# Substitutions in a nanobody against a glycoside hydrolase family 31 protein

The target was a glycoside hydrolase family 31 TIM barrel domain-containing protein from unclassified Rotaria.

Target sequence, possibly a single domain: MFNDYISHNIQFGIINIDSTWATNFNTFIFDPIKFPTIRNMLDGFRKKNIHIVLWMTSMINIDSPNYQYAQDHGYLFNKTIKWWHGPGRLLNYFNVEAVNWWHSQIERLIDDVGPIHAFKV

Starting nanobody, numbered sequentially along the chain: QVQLVESGGGLVQAGGSLRLSCAASGYTLSTANVGWFRQAPGKEREGVAAMNWDDTIILYADSVKGRFTISRDKGKNTVYLQMDSLKPEDTATYYCAADNSKNKLSVFDHWGQGTQVTVSS

All structures and effects on binding described here were computed predictions, presumably reasonable guesses, and none was measured.

Variant 1. F108N put a small polar amide in place of a CDR3 phenylalanine that rested against the target's Pro32. The variant seemed, in the prediction, to bind far less strongly than the starting design, which remained the running best. It had no reliable binding position. Aromatic rings stack well on proline, so losing that nonpolar contact was the likely cause.

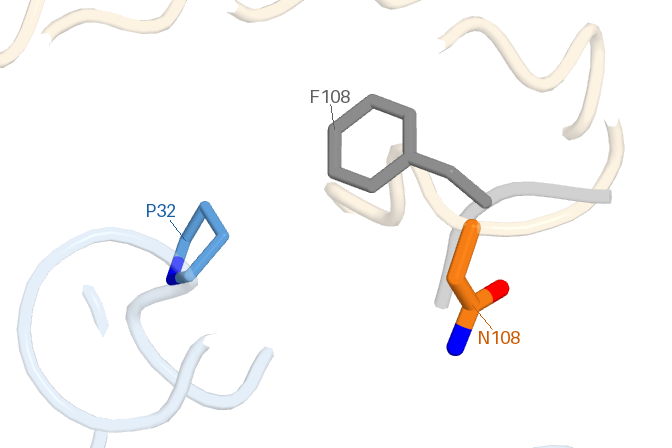
F108N laid onto the earlier design's pose beside target Pro32, with the old side chain gray, the new one orange and the target blue. These views use one predicted model apiece and draw its polar contacts as dashes; some don't hold up in repeat predictions, and the text doesn't count them.

Variant 2. I57V/L59Y changed CDR2, where Ile57 touched target Pro65 and Leu59 lay against target Pro32 and Ile33. Predicted affinity declined steeply from the running best, and the pair was dropped. The nanobody could not be placed with confidence. Tyrosine may have crowded the site, or the shorter valine may have lost its reach.

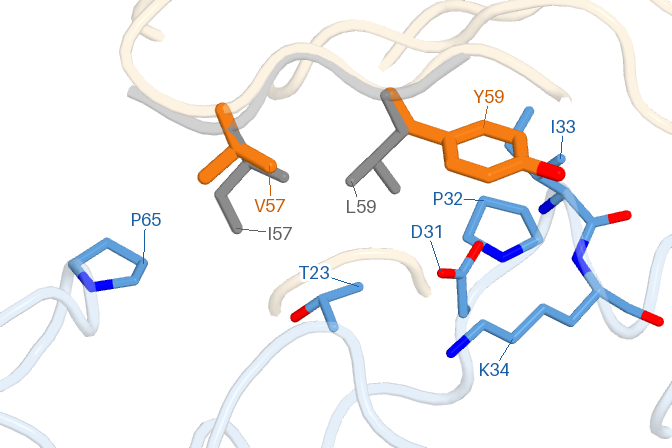
I57V/L59Y laid onto the earlier pose, near target Pro32, Ile33 and Pro65.

Variant 3. K104R exchanged one positive side chain for another in CDR3, where Lys104 touched target Asp112 and formed a salt bridge with it. The prediction flagged it as probably tighter, and it became the running best. Arg104 still touched Asp112 but showed no salt bridge in this model, so the contacts did not explain the gain.

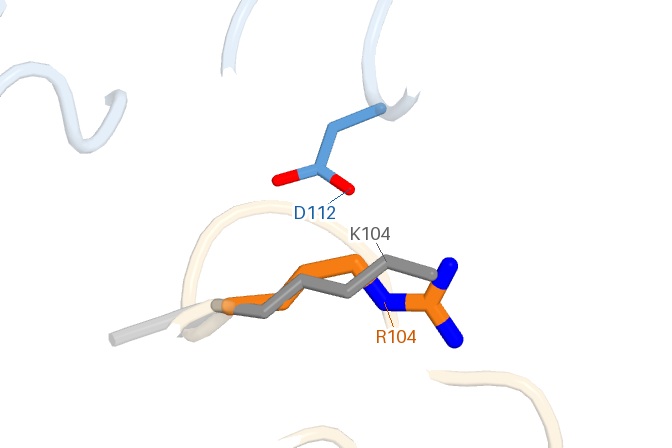
K104R beside target Asp112.

Variant 4. N103Q/S106A altered two polar CDR3 residues. Asn103 touched target Arg108 and hydrogen-bonded to it through its own backbone, while Ser106 lay against target Phe30 and bonded to that residue's backbone. With both substitutions present, the binder's hold was expected to loosen, and neither was kept. No dependable complex emerged. Alanine lacks serine's hydroxyl, which suggested a lost hydrogen bond, though the longer glutamine could also have contributed.

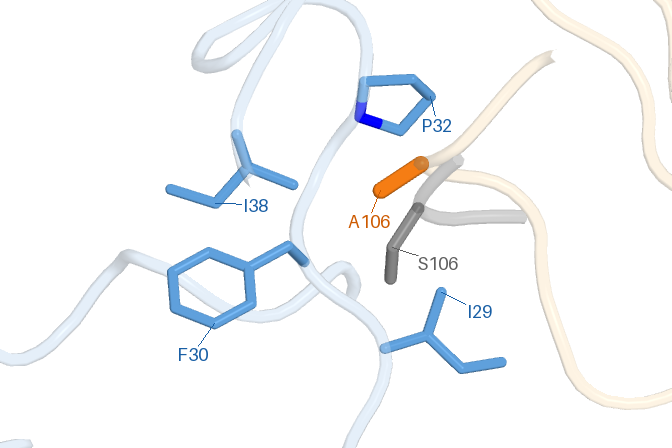
S106A among target Ile29, Phe30, Pro32 and Ile38.

Variant 5. L59I/V107L reshaped two hydrophobic side chains. In the running best, Leu59 sat against target Thr23, Pro32 and Ile33, whereas Val107 only grazed target Ile38, Arg39 and Asp112. The modelled variant appeared to bind much less strongly than the running best and was set aside. Its placement was uncertain. Isoleucine branches closer to the backbone than leucine, and leucine is larger than valine, so either substitution might have spoiled the fit.

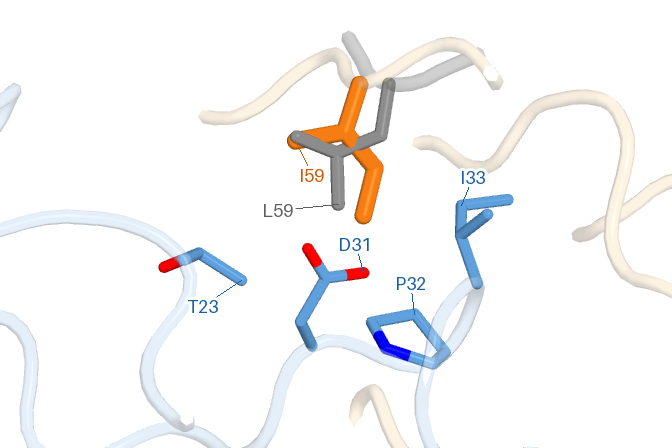
L59I beside target Thr23, Asp31, Pro32 and Ile33.

Variant 6. A50G/L105H/S106V/V107H combined a CDR2 substitution with three in CDR3. Ala50 brushed target Pro32 and Ile33, Leu105 rested on target Ile29 and Pro32, Ser106 bonded to the backbone of target Phe30, and Val107 made only glancing contact. Predicted affinity improved over the running best, and all four substitutions were carried forward. The nanobody shifted on the target. His105 now lay against target Ile29, Phe30, Ile38, Asp112 and Val113, hydrogen-bonding to Asp112 and the Phe30 backbone. Val106 met target Pro32, His107 met target Thr37, and Gly50 skimmed target Ile33. Elsewhere, binder Phe37 reached target Ile33, and binder Phe108 gained contact and a backbone-to-backbone hydrogen bond with target Pro36. Binder Ile57 and Asn103 no longer rested on target Pro65 and Arg108, respectively. Histidine, a flat ring with polar nitrogens, plausibly suited the mixed surface facing position 105 and took over serine's bond, but no single substitution could be credited.

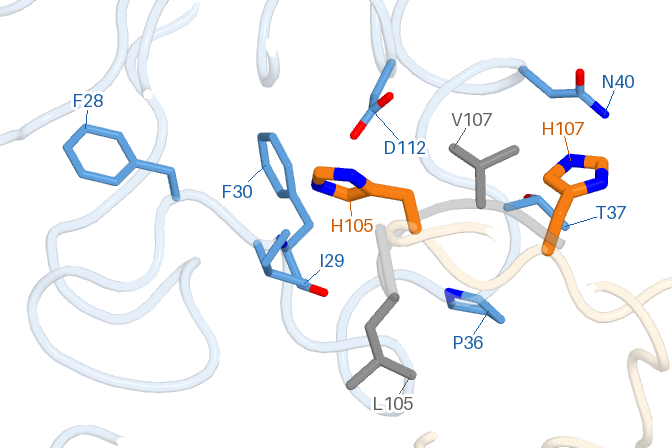
L105H/V107H with target residues including Ile29, Phe30, Thr37 and Asp112.

Variant 7. R104Y/V106E removed a positive charge and added a negative one. In the shifted complex, Arg104 touched target Ile29 and Arg108 and formed a salt bridge with target Asp112, while Val106 covered target Pro32. The pair was flagged in the prediction as probably far looser than the running best and was discarded. No trustworthy arrangement was found. Tyrosine could not keep the salt bridge, and glutamate beside a nonpolar proline would probably have paid a price for shedding water.

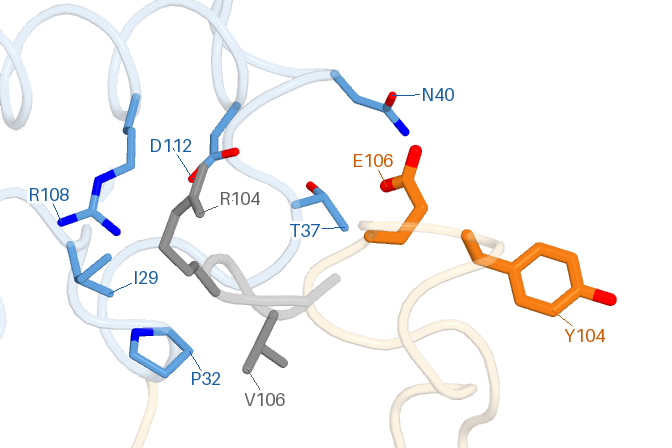
R104Y/V106E laid onto the earlier pose, near target Ile29, Pro32, Arg108 and Asp112.

Variant 8. H105M/F108L replaced the histidine bonded to target Phe30 and Asp112 and the phenylalanine lying against target Pro32 and Pro36. With this pair present, the hold was predicted to loosen greatly, so the running best stood. The new contacts could not be established. Methionine lacks histidine's hydrogen-bonding nitrogens and leucine lacks an aromatic face, and either loss may have mattered.

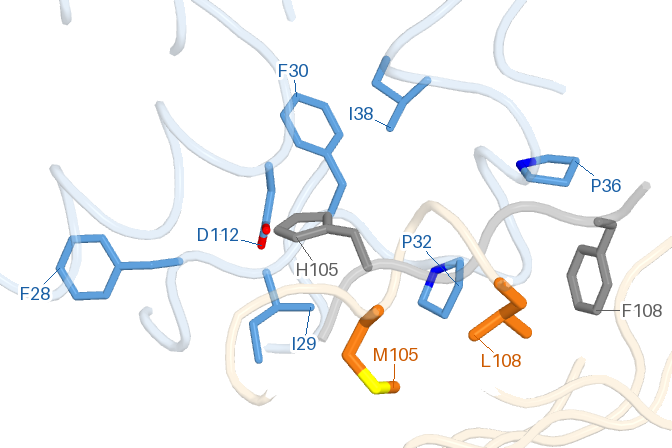
H105M/F108L near target Phe30, Pro32, Pro36 and Asp112.

Variant 9. G50A/F108L restored alanine where Gly50 skimmed target Ile33, and again removed the ring beside target Pro32 and Pro36. As modelled, the variant seemed to bind far more weakly than the running best, and it was not kept. It found no convincing position. Sharing F108L with the previous variant made that substitution the natural suspect, although alanine's methyl group might no longer have fitted after the shift.

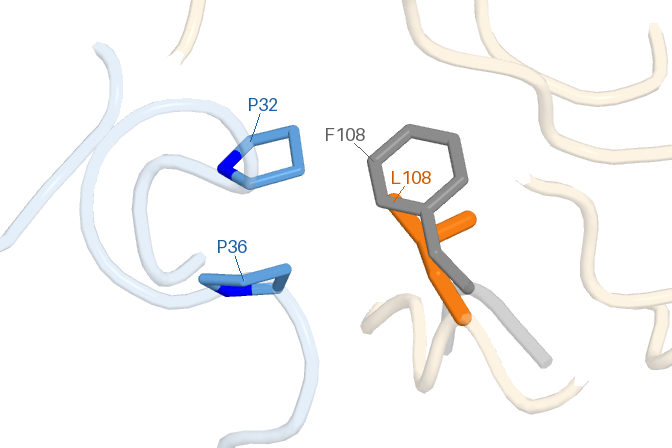
F108L beside target Pro32 and Pro36.

Variant 10. H105L/V106S returned two residues to their starting identities, giving up the histidine bonded to target Phe30 and Asp112 and the valine on target Pro32. Computed affinity fell far below that of the running best, which was retained. The complex was too uncertain to interpret. Leucine and serine had served in earlier designs, so their value probably depended on binder positions 50 and 107, which had since changed.

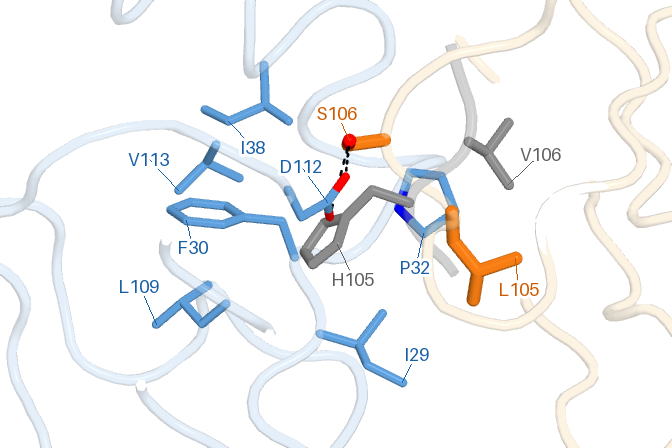
H105L/V106S near target Ile29, Phe30, Pro32 and Asp112.

Variant 11. N100P/K102R changed two CDR3 residues that had no consistent contact with the target. The prediction marked the pair as probably tighter, and this variant became the running best. Neither new residue made steady contact, but the binder's framework Glu44 now touched target Met1 and hydrogen-bonded to its backbone. Proline may have stiffened the loop, or arginine may have acted indirectly; the local contacts offered no explanation.

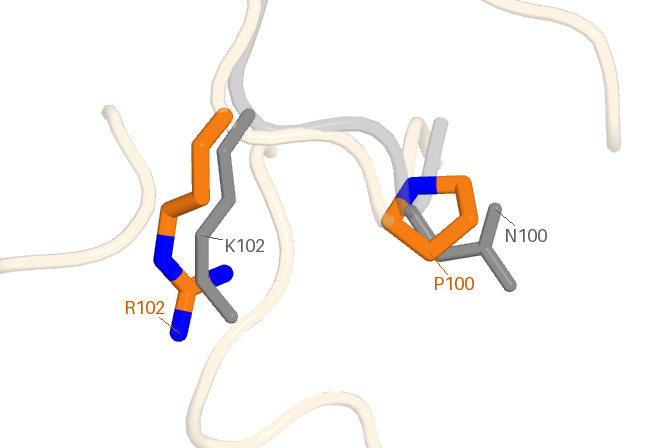
N100P/K102R, with no target residue close enough to be drawn.

Variant 12. P100R/R104L/H105Y/H107P rewrote much of CDR3. Pro100 had no steady partner, Arg104 formed the salt bridge to target Asp112, and His105 bonded to target Phe30 and Asp112. His107 by now touched target Thr37 and Arg39, bonding to the latter's backbone. With these substitutions, the hold was expected to loosen sharply, and the running best was unchanged. No reliable binding geometry emerged. Lost polar bonds, tyrosine's bulk and a relocated proline were all plausible causes.

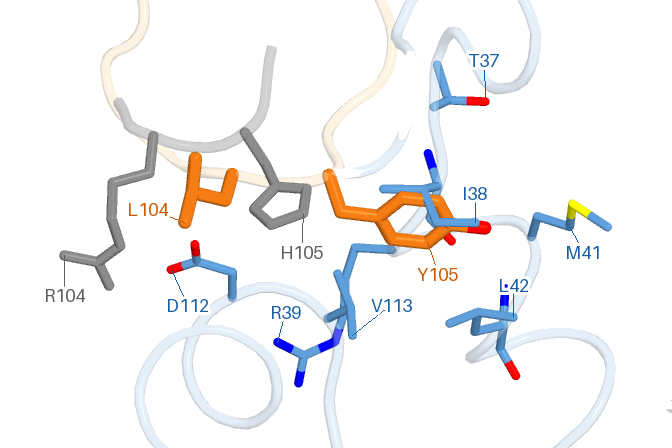
R104L/H105Y laid onto the earlier pose, near target Ile38, Arg39, Asp112 and Val113.

Variant 13. G50D/L59G/H105G/V106I put a charge where Gly50 grazed target Ile33 and enlarged Val106 on target Pro32. It also removed the side chains of Leu59, on target Thr23, Pro32 and Ile33, and His105, bonded to target Phe30 and Asp112. The computed variant appeared to bind far less strongly than the running best and was dropped. Its position was unresolved. The glycines probably left gaps, and aspartate may have been poorly matched to a hydrophobic neighbour.

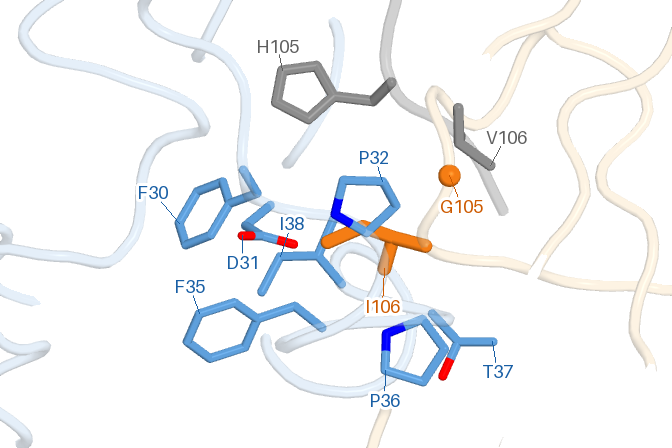
H105G/V106I laid onto the earlier pose, near target Phe30, Pro32, Pro36 and Ile38.

Variant 14. L59M/H105W placed a flexible methionine where leucine met target Thr23, Pro32 and Ile33, and a larger ring where histidine bridged target Phe30 and Asp112. Predicted affinity showed a large decline from the running best, so neither was adopted. No contacts could be assigned confidently. Tryptophan may have been too bulky to reproduce histidine's bonding, though methionine could have shared the blame.

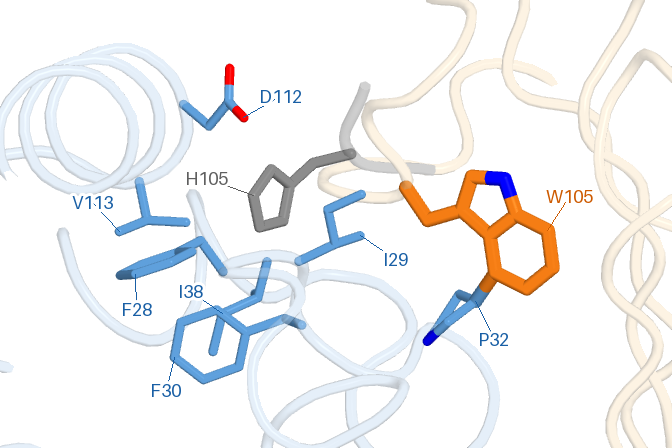
H105W among target Ile29, Phe30, Asp112 and Val113.

Variant 15. G50L/L59I/R104K/F108G added bulk where Gly50 skimmed target Ile33 and reshaped Leu59 on target Thr23, Pro32 and Ile33. It also restored lysine where Arg104 paired with target Asp112, and removed the ring on target Pro32 and Pro36. The prediction flagged it as probably much looser than the running best, which stayed in place. The binder had no dependable placement. Earlier single substitutions pointed to the loss of Phe108 and Arg104, but crowding in CDR2 was also possible.

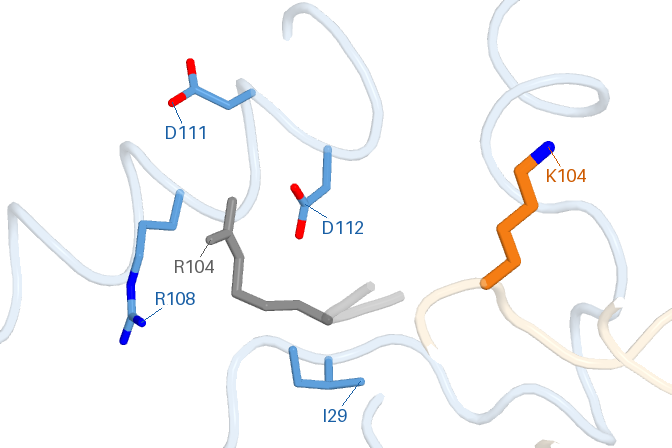
R104K laid onto the earlier pose, near target Ile29, Arg108, Asp111 and Asp112.

The best design overall was variant 11, carrying A50G/N100P/K102R/K104R/L105H/S106V/V107H. It was predicted to bind far better than the starting nanobody, with moderate confidence in the modelled interface.

Final sequence: QVQLVESGGGLVQAGGSLRLSCAASGYTLSTANVGWFRQAPGKEREGVAGMNWDDTIILYADSVKGRFTISRDKGKNTVYLQMDSLKPEDTATYYCAADPSRNRHVHFDHWGQGTQVTVSS

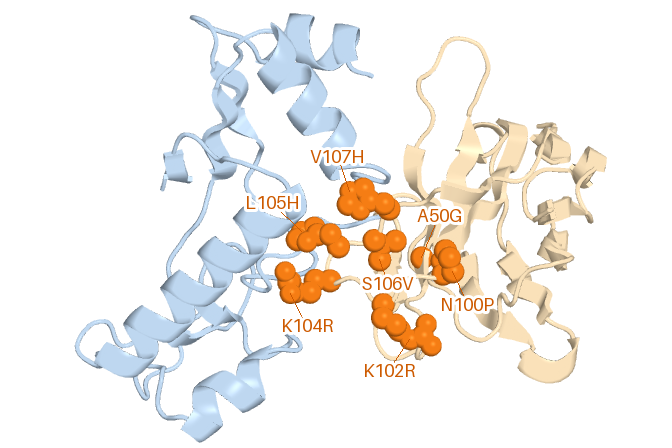
The whole final complex, with the target pale blue, the binder pale orange and side chains that differ from the start as orange spheres.

The predictions favored a binder that covered the target's loop at Pro32, Ile33 and Pro36 with nonpolar side chains. These came from the binder's Leu59, Val106 and Phe108, supported by framework Phe37 and Trp111. The case for an aromatic ring at 108 was the clearest, since asparagine alone caused a large predicted loss. Backbone hydrogen bonds also joined binder Gly47 to target Ile33 and binder Phe108 to target Pro36.

Beside that patch, the predictions favored polar partners: arginine over lysine at binder position 104, facing target Asp112; histidine at 105, bridging target Asp112 and the Phe30 backbone; and histidine at 107, against target Thr37 and Arg39. Of the retained substitutions, only K104R was tested alone, so the others, including A50G, N100P and K102R, were supported only in their groups.

The predictions disfavored variants that removed the binder's Phe108, replaced Leu59 or the established His105 even with similar residues, or put acidic side chains against target Pro32 and Ile33. Most of those warnings came from combined substitutions, so they applied most firmly to the combinations tried.